Client: How does a binder grip a surface with so few side chains? My target is a polyketide cyclase/dehydrase, and the site is a glycine-rich helix and nearby loops, bordered by charged residues.

Target sequence: MARVYVSTVVNARNDRVWARVRDFNGLPNWHPAIAESRIEGGEPADKIGCVRDFRLRNGDRIREKLLGLSDYDMFCTYSILESPMGVSNYVATIRLTPVTDGDKTFLEWTAEFDCAPEREADLVASIGGGVFQGGFDALKRGFGG

Starting minibinder, 63 residues: VSSRYDRPTLADEMRRLADRVVKGEASPDERERMREILARMGRAASVYFAAEQLALIRRKLAQ

Structure prediction before any mutation:
């Protein structure tokens, strides 16, 4: 079981950041590694069990199923149904927590998955550094911090 | 004072510079900056480029 944990602080109110992040189909709107995305079957992007079908700018196609979305607790949990990365049992969560000192947002992005042992270092770097940190850097820029 | 909000992310800069390097249009400063970005990104660059694209960029930077 490989684990990835990345966190950041965005200089914006929790509700404003959540409004951006909660859109399961919205990755292309803020994440620099995501070229395009659609929800399969035309389902609502907040329907539990819906599947986002998206492409990374490296050409990879990924299908992910929405497992949980809580506007009250401000988290989104999803799994990978299909990807070329060589991961299995992949579950990820993005969670937001308000930081009252300065009215900012603390974000955490976690993933757990199985993979071939020789692939773990590469996958941790690409998922953690490329996807999670890259997305957080873009959120910080988009909200001015 | 220019806002840091106007500055591209590392990923935005990487993608722009990669295009210029591949096309042979990058200045010496841009080539060095691209080398720095790839060093900082390490294996994370694989999210933004296919393996054959990274190989091409690296060959062009070595020239």

Consultant: It can pack close and hydrogen-bond to exposed backbone. Binder V47 lies against target S126, G130 and V131 and shares a backbone hydrogen bond with N58. Binder Y48 covers target P32 and A33 and bonds to the G130 backbone. All structures and binding changes here are computed, not measured.

Client: The first round is P8→W + A50→L, both in binder loops. What happens?

Consultant: Predicted affinity is much lower. Binder P8 only brushes target R141, and A50 grazes target N58. The variant has no reliable placement, so any penalty for added bulk is conjecture.

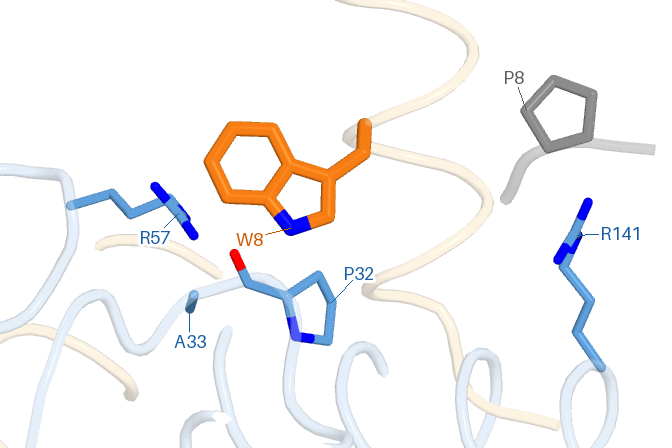
P8→W laid onto the parent pose near target P32, R57 and R141, with the old side chain gray, the new one orange and target residues blue. Each close-up shows one of several predicted models, with close polar atoms joined by dashes; the description keeps to bonds found in a majority of the models.

Client: What about V47→F + F49→T, in helix 3 and the following loop?

Consultant: Computed binding goes down sharply, with no dependable pose. Binder F49 hardly meets target N58, whereas V47 sits against the target helix, where a phenyl ring may not fit.

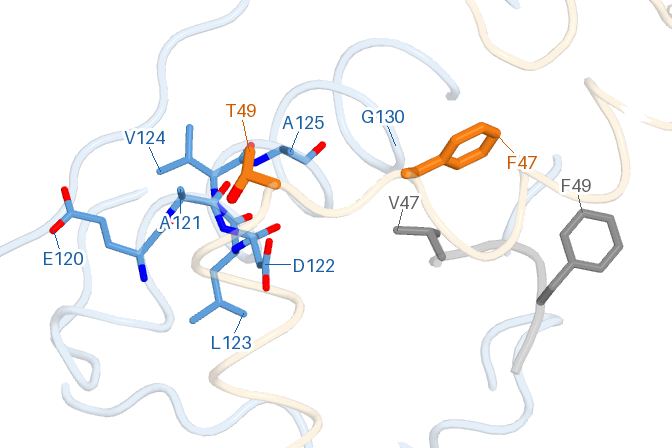
V47→F + F49→T overlaid on the parent pose, near target D122, A125 and G130.

Client: And V47→S + Y48→L, both in helix 3?

Consultant: This is predicted to bind far more weakly. Its placement is uncertain, but serine offers less nonpolar surface than valine, and leucine has no hydroxyl for the target G130 backbone. Either loss could matter.

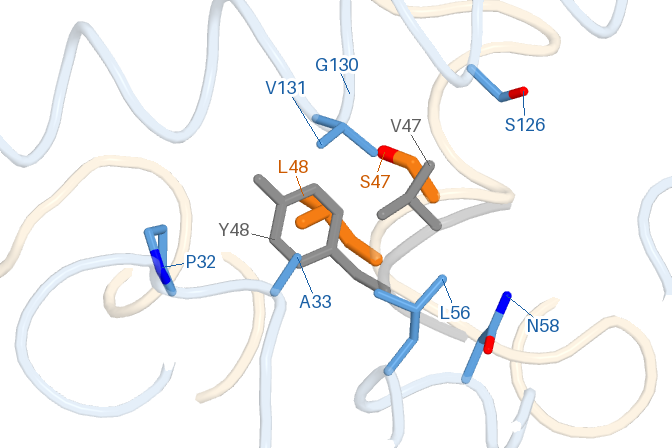
V47→S + Y48→L on the parent pose, beside target P32, N58 and G130.

Client: How do the loop swaps Y5→Q + A50→S fare?

Consultant: Predicted binding is reduced. Binder Y5 has no stable partner in the parent, A50 only skims target N58, and the variant's pose is unresolved, so contacts offer no explanation.

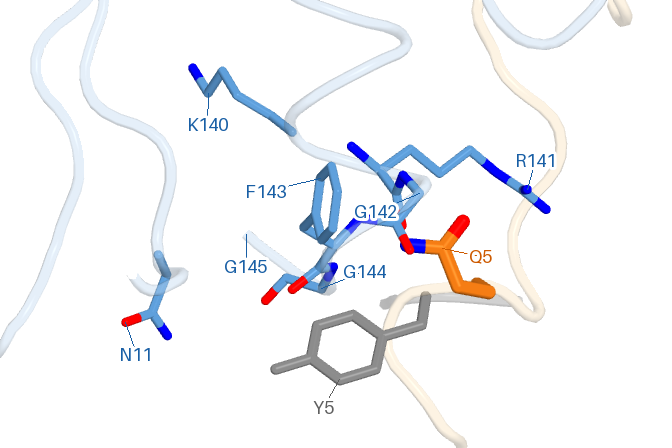
Y5→Q on the parent pose, near target R141, G144 and G145.

Client: What of R15→Y in helix 1 with R43→P in helix 3?

Consultant: Predicted affinity is higher, and R15→Y + R43→P enters the parent sequence. Tyrosine still rests on target R57 but no longer brings a like charge, plausibly relieving repulsion. Proline gives up a salt bridge to target D122 while staying against D122 and A125. Binder P8 gains a backbone hydrogen bond to target R141, and V47's bond to target N58 is no longer backbone to backbone. Neither swap can take sole credit.

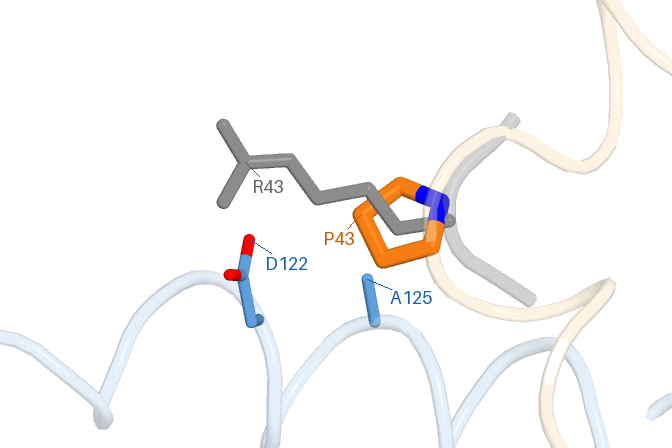
R43→P beside target D122 and A125.

Client: From that parent, what does P8→Q + T9→Y do in the loop before helix 1?

Consultant: It lowers predicted affinity greatly. Glutamine loses the backbone bond to target R141, and tyrosine keeps none of threonine's packing on target A138 and R141. The binder shifts, and its P43 leaves target D122.

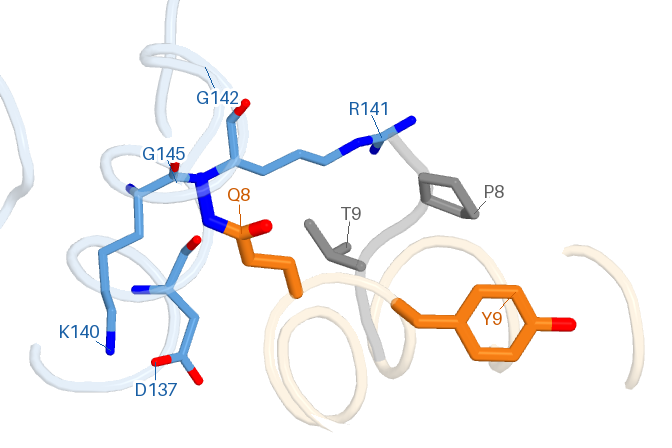
P8→Q + T9→Y near target D137 and R141, with the old binder laid onto the new pose.

Client: And Y15→F + V47→I?

Consultant: Computed binding falls a long way. Phenylalanine still lies on target R57, but isoleucine loses valine's contact with target G130 and the bond to N58. Binder P43 also leaves target D122. I infer that even one extra carbon disturbs the fit at 47, though the missing hydroxyl at 15 may contribute.

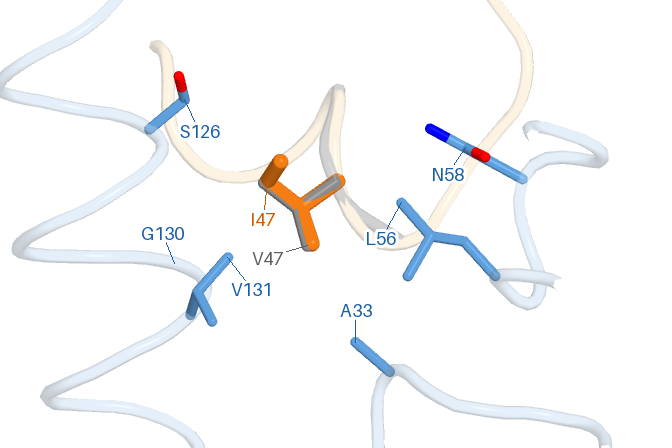
V47→I among target N58, S126, G130 and V131.

Client: What does the round with Y15→Q + A50→G give?

Consultant: Much weaker predicted binding, without a trustworthy pose. Glutamine removes the ring that rests on target R57, and glycine may loosen the binder loop near target N58.

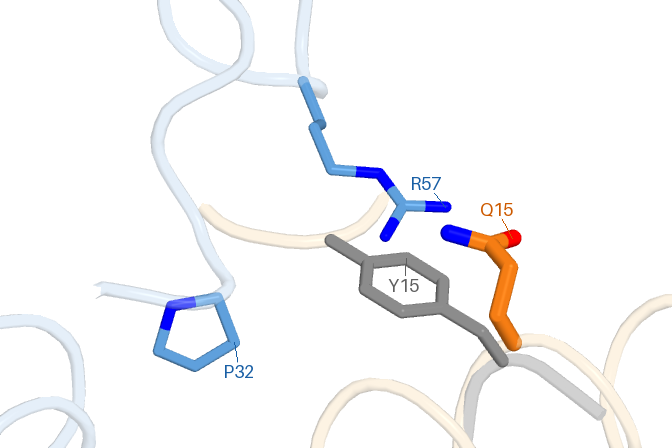
Y15→Q on the parent pose, beside target P32 and R57.

Client: How about T9→I + Y15→E?

Consultant: Predicted binding is greatly reduced, although glutamate forms a salt bridge with target R57. Isoleucine merely grazes target R141, binder P8 loses its bond there, and binder Y48 comes off target G130. A new charge pair apparently cannot offset those losses.

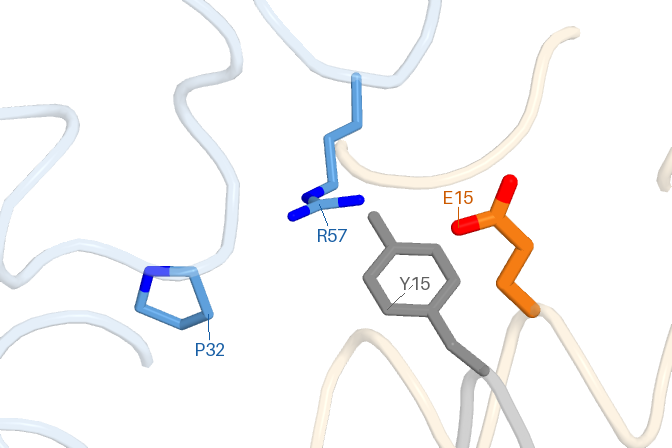
Y15→E beside target P32 and R57.

Client: And R7→G + M41→K, in the early loop and helix 2?

Consultant: Predicted affinity drops steeply. Binder R7 only skims target R141, M41 has no regular target partner, and the variant cannot be placed reliably. The contacts leave this unexplained.

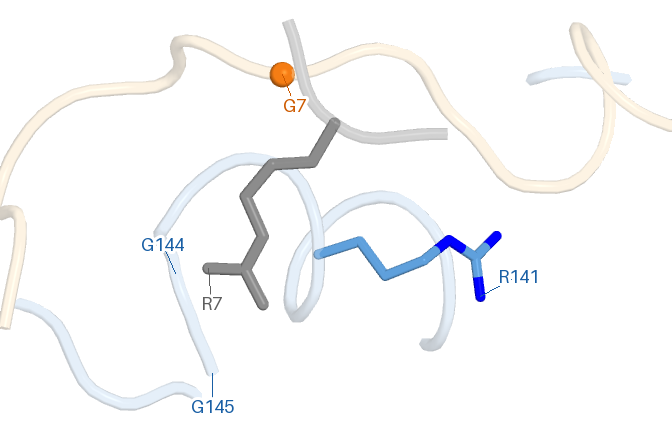
R7→G near target R141, G144 and G145.

Client: What about F49→L + A50→S, after helix 3?

Consultant: Computed binding goes up, and both swaps join the parent sequence. Both positions still just brush target N58, so the effect may be indirect. The backbone bond to target R141 passes from binder P8 to R7, binder T9 trades target A138 for D137, and binder D12 gains a salt bridge with R141.

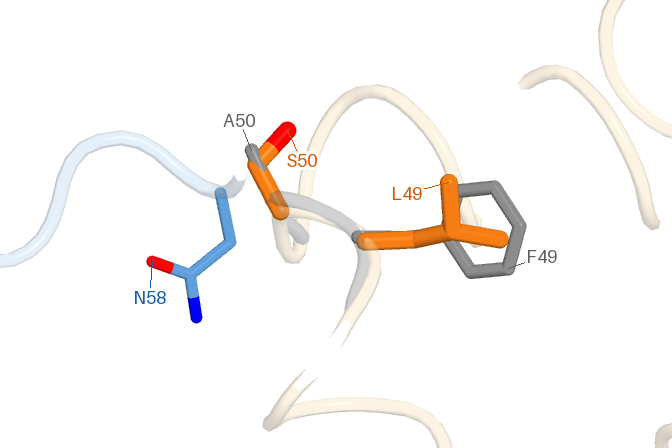
F49→L + A50→S beside target N58.

Client: How does Y15→A + A44→L, in helices 1 and 3, compare with this parent?

Consultant: It is predicted to bind much more weakly and has no settled pose. Alanine removes a tyrosine that now bonds to the target P32 backbone as well as covering R57. Binder A44 lightly touches target A125, S126, G129 and G130, where leucine may lack room.

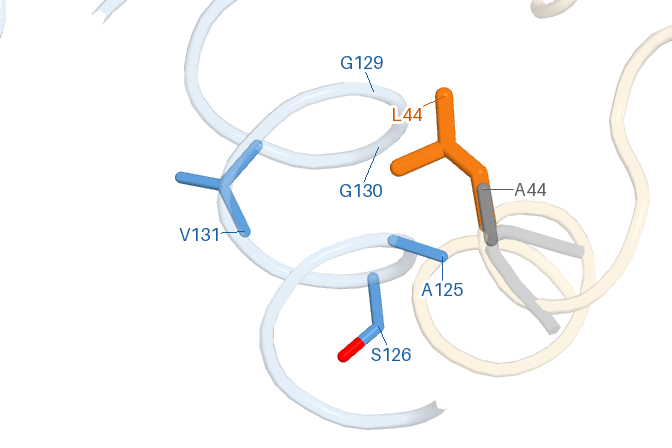
A44→L on the parent pose, facing target A125, G129 and G130.

Client: And A11→L + Y15→H, both in helix 1?

Consultant: Predicted affinity is far lower. Leucine keeps alanine's contact with target P32, but histidine loses the bond to that backbone and scarcely reaches R57. The salt bridge from binder D12 to target R141 also goes. A smaller, more polar ring seems a poor substitute for tyrosine.

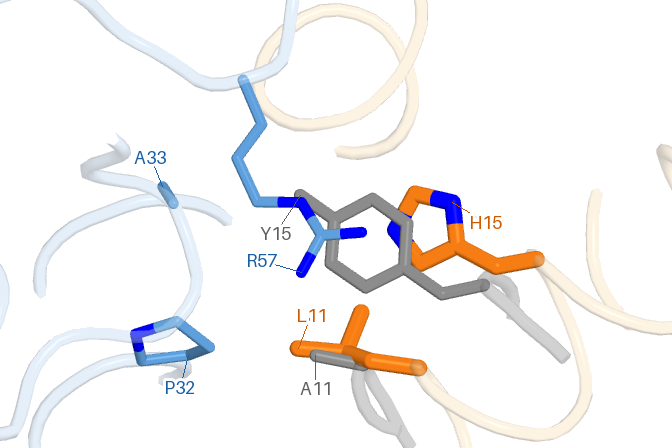
A11→L + Y15→H near target P32, A33 and R57.

Client: What happens with A11→T + V47→E?

Consultant: Computed binding goes down heavily, and no pose is convincing. Glutamate would probably bury a charge where valine meets target G130 and V131, while threonine adds a branch beside target P32.

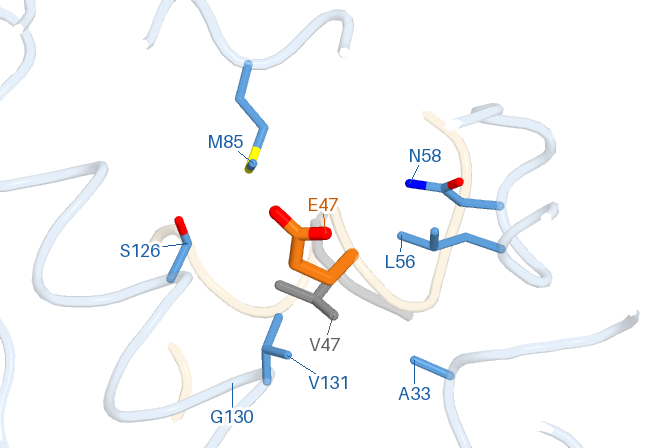
V47→E among target L56, N58, G130 and V131.

Client: And Y5→S + A11→F?

Consultant: There is a large fall in predicted affinity. Phenylalanine reaches target G134 as well as P32, but binder Y15 loses its bond to P32. Serine also forfeits the packing that binder Y5 has in this parent, on target G144 and G145.

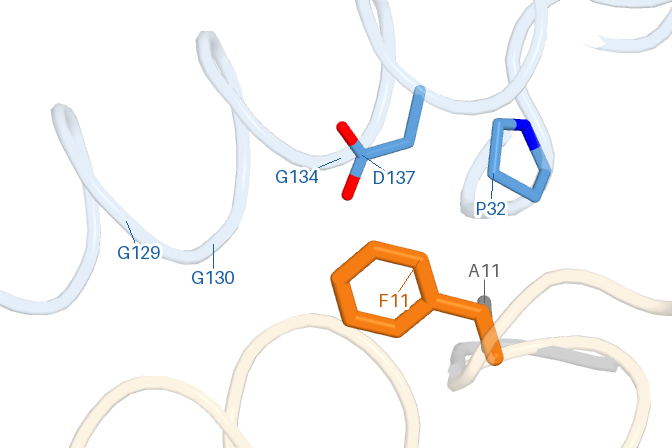
A11→F near target P32 and G134.

Client: How does P8→E + Y15→A fare?

Consultant: Predicted binding is strongly reduced. Position 8 stays marginal, while alanine loses the bond to target P32 and most contact with R57. Binder D12 pairs with R57, but binder R7 and T9 release target R141. The tyrosine may help hold the wider arrangement.

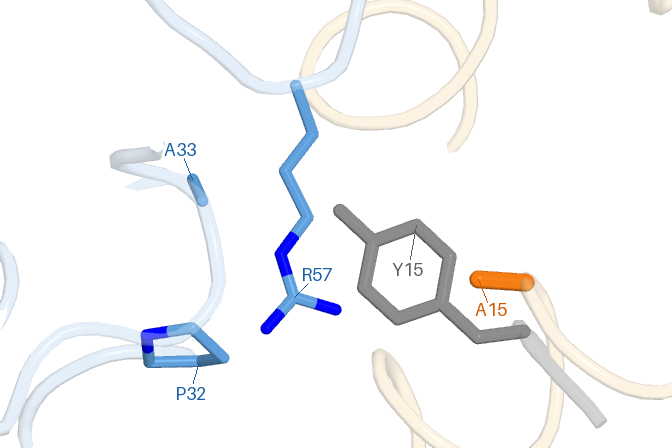
Y15→A beside target P32, A33 and R57.

Client: What about Y48→S + L49→H?

Consultant: Predicted affinity is much lower, with the pose left uncertain. Binder L49 is peripheral, so the likelier cause is losing Y48, whose ring spans target P32, A33 and G130. Serine is probably too short to do that.

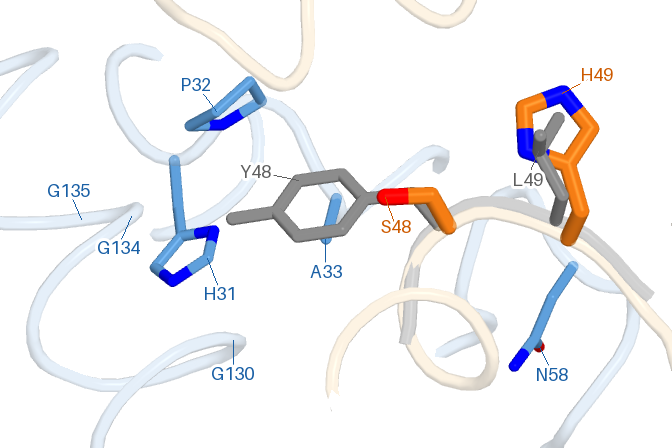
Y48→S + L49→H near target P32, A33, N58 and G130.

Client: And R7→G + L10→D, in the loop before helix 1?

Consultant: This is predicted to bind more tightly and becomes the parent sequence. Leucine has no steady partner, whereas aspartate lies against target R141 in a salt bridge. Binder residues 7, 9 and 12 give up their holds on R141, and glycine grazes target G129 and Q133. Binder Y5 settles onto target V4, V6 and V124, a nonpolar patch suited to a ring. Glycine's flexibility may permit this, but it also appears in the unfavorable pair with M41→K, so it guarantees nothing.

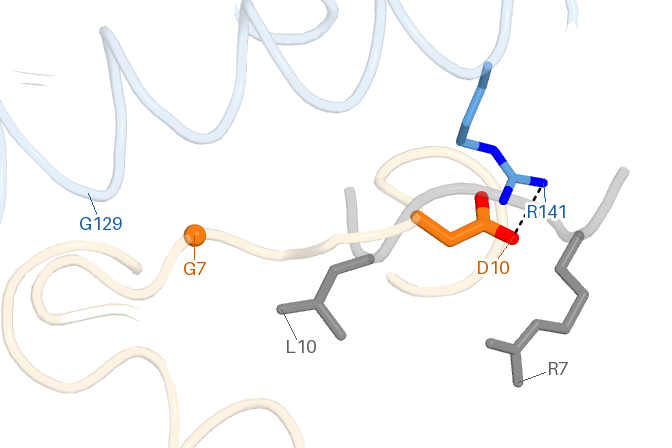
R7→G + L10→D near target G129 and R141, with the old binder laid onto the new pose.

Client: What does D10→E + S46→M do, in that loop and helix 3?

Consultant: Computed binding goes far down. Methionine keeps serine's backbone bond to target N58, but glutamate loses target R141, which returns to binder G7 and T9. Binder Y5 leaves the valine patch. The acid's length may matter as well as its charge, though methionine could share the blame.

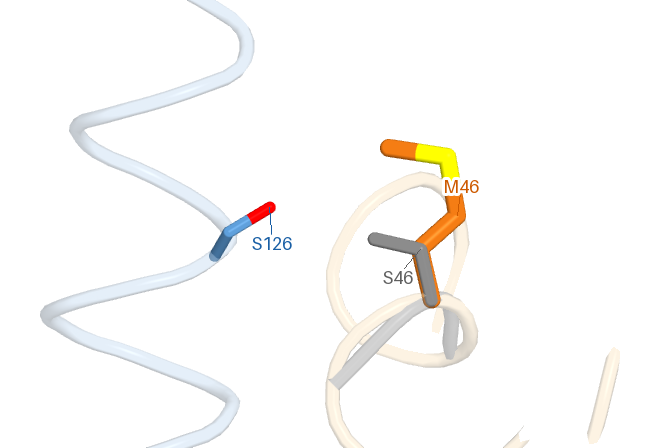
S46→M beside target S126.

Client: Which design ranks highest overall?

Consultant: The one carrying R7→G + L10→D + R15→Y + R43→P + F49→L + A50→S. Its predicted affinity is far higher than the start's, and its interface is modelled with confidence.

Its sequence: VSSRYDGPTDADEMYRLADRVVKGEASPDERERMREILARMGPAASVYLSAEQLALIRRKLAQ

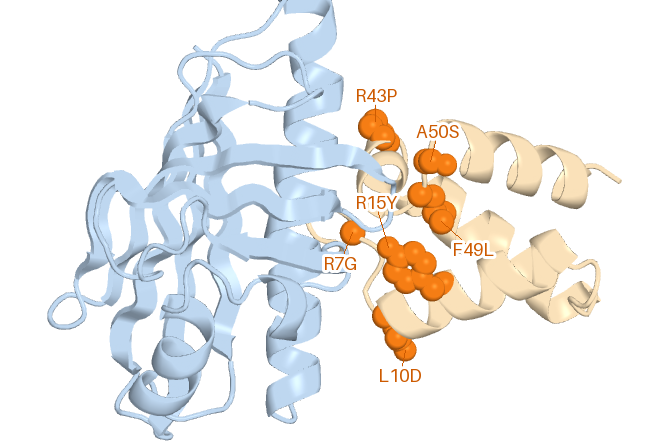
The final complex, with the target pale blue, the binder pale orange and side chains that differ from the start as orange spheres.

Client: So what does this target want from a binder?

Consultant: The predictions favor a close-fitting center: compact, nonpolar V47 against the target helix, Y48 covering target P32 and A33 and bonding to G130, and backbone bonds from binder 46 and 47 to target N58. Around it, they favor tyrosine at 15 on target R57, proline at 43 on target D122 and A125, a short acid at 10 for target R141, and binder Y5 on the target's valines.

They disfavor enlarging the alanines at binder 11 and 44, replacing the tyrosines at 5, 15 and 48, or making 47 larger, polar or charged. Because the swaps come in pairs, each single-position preference remains an inference.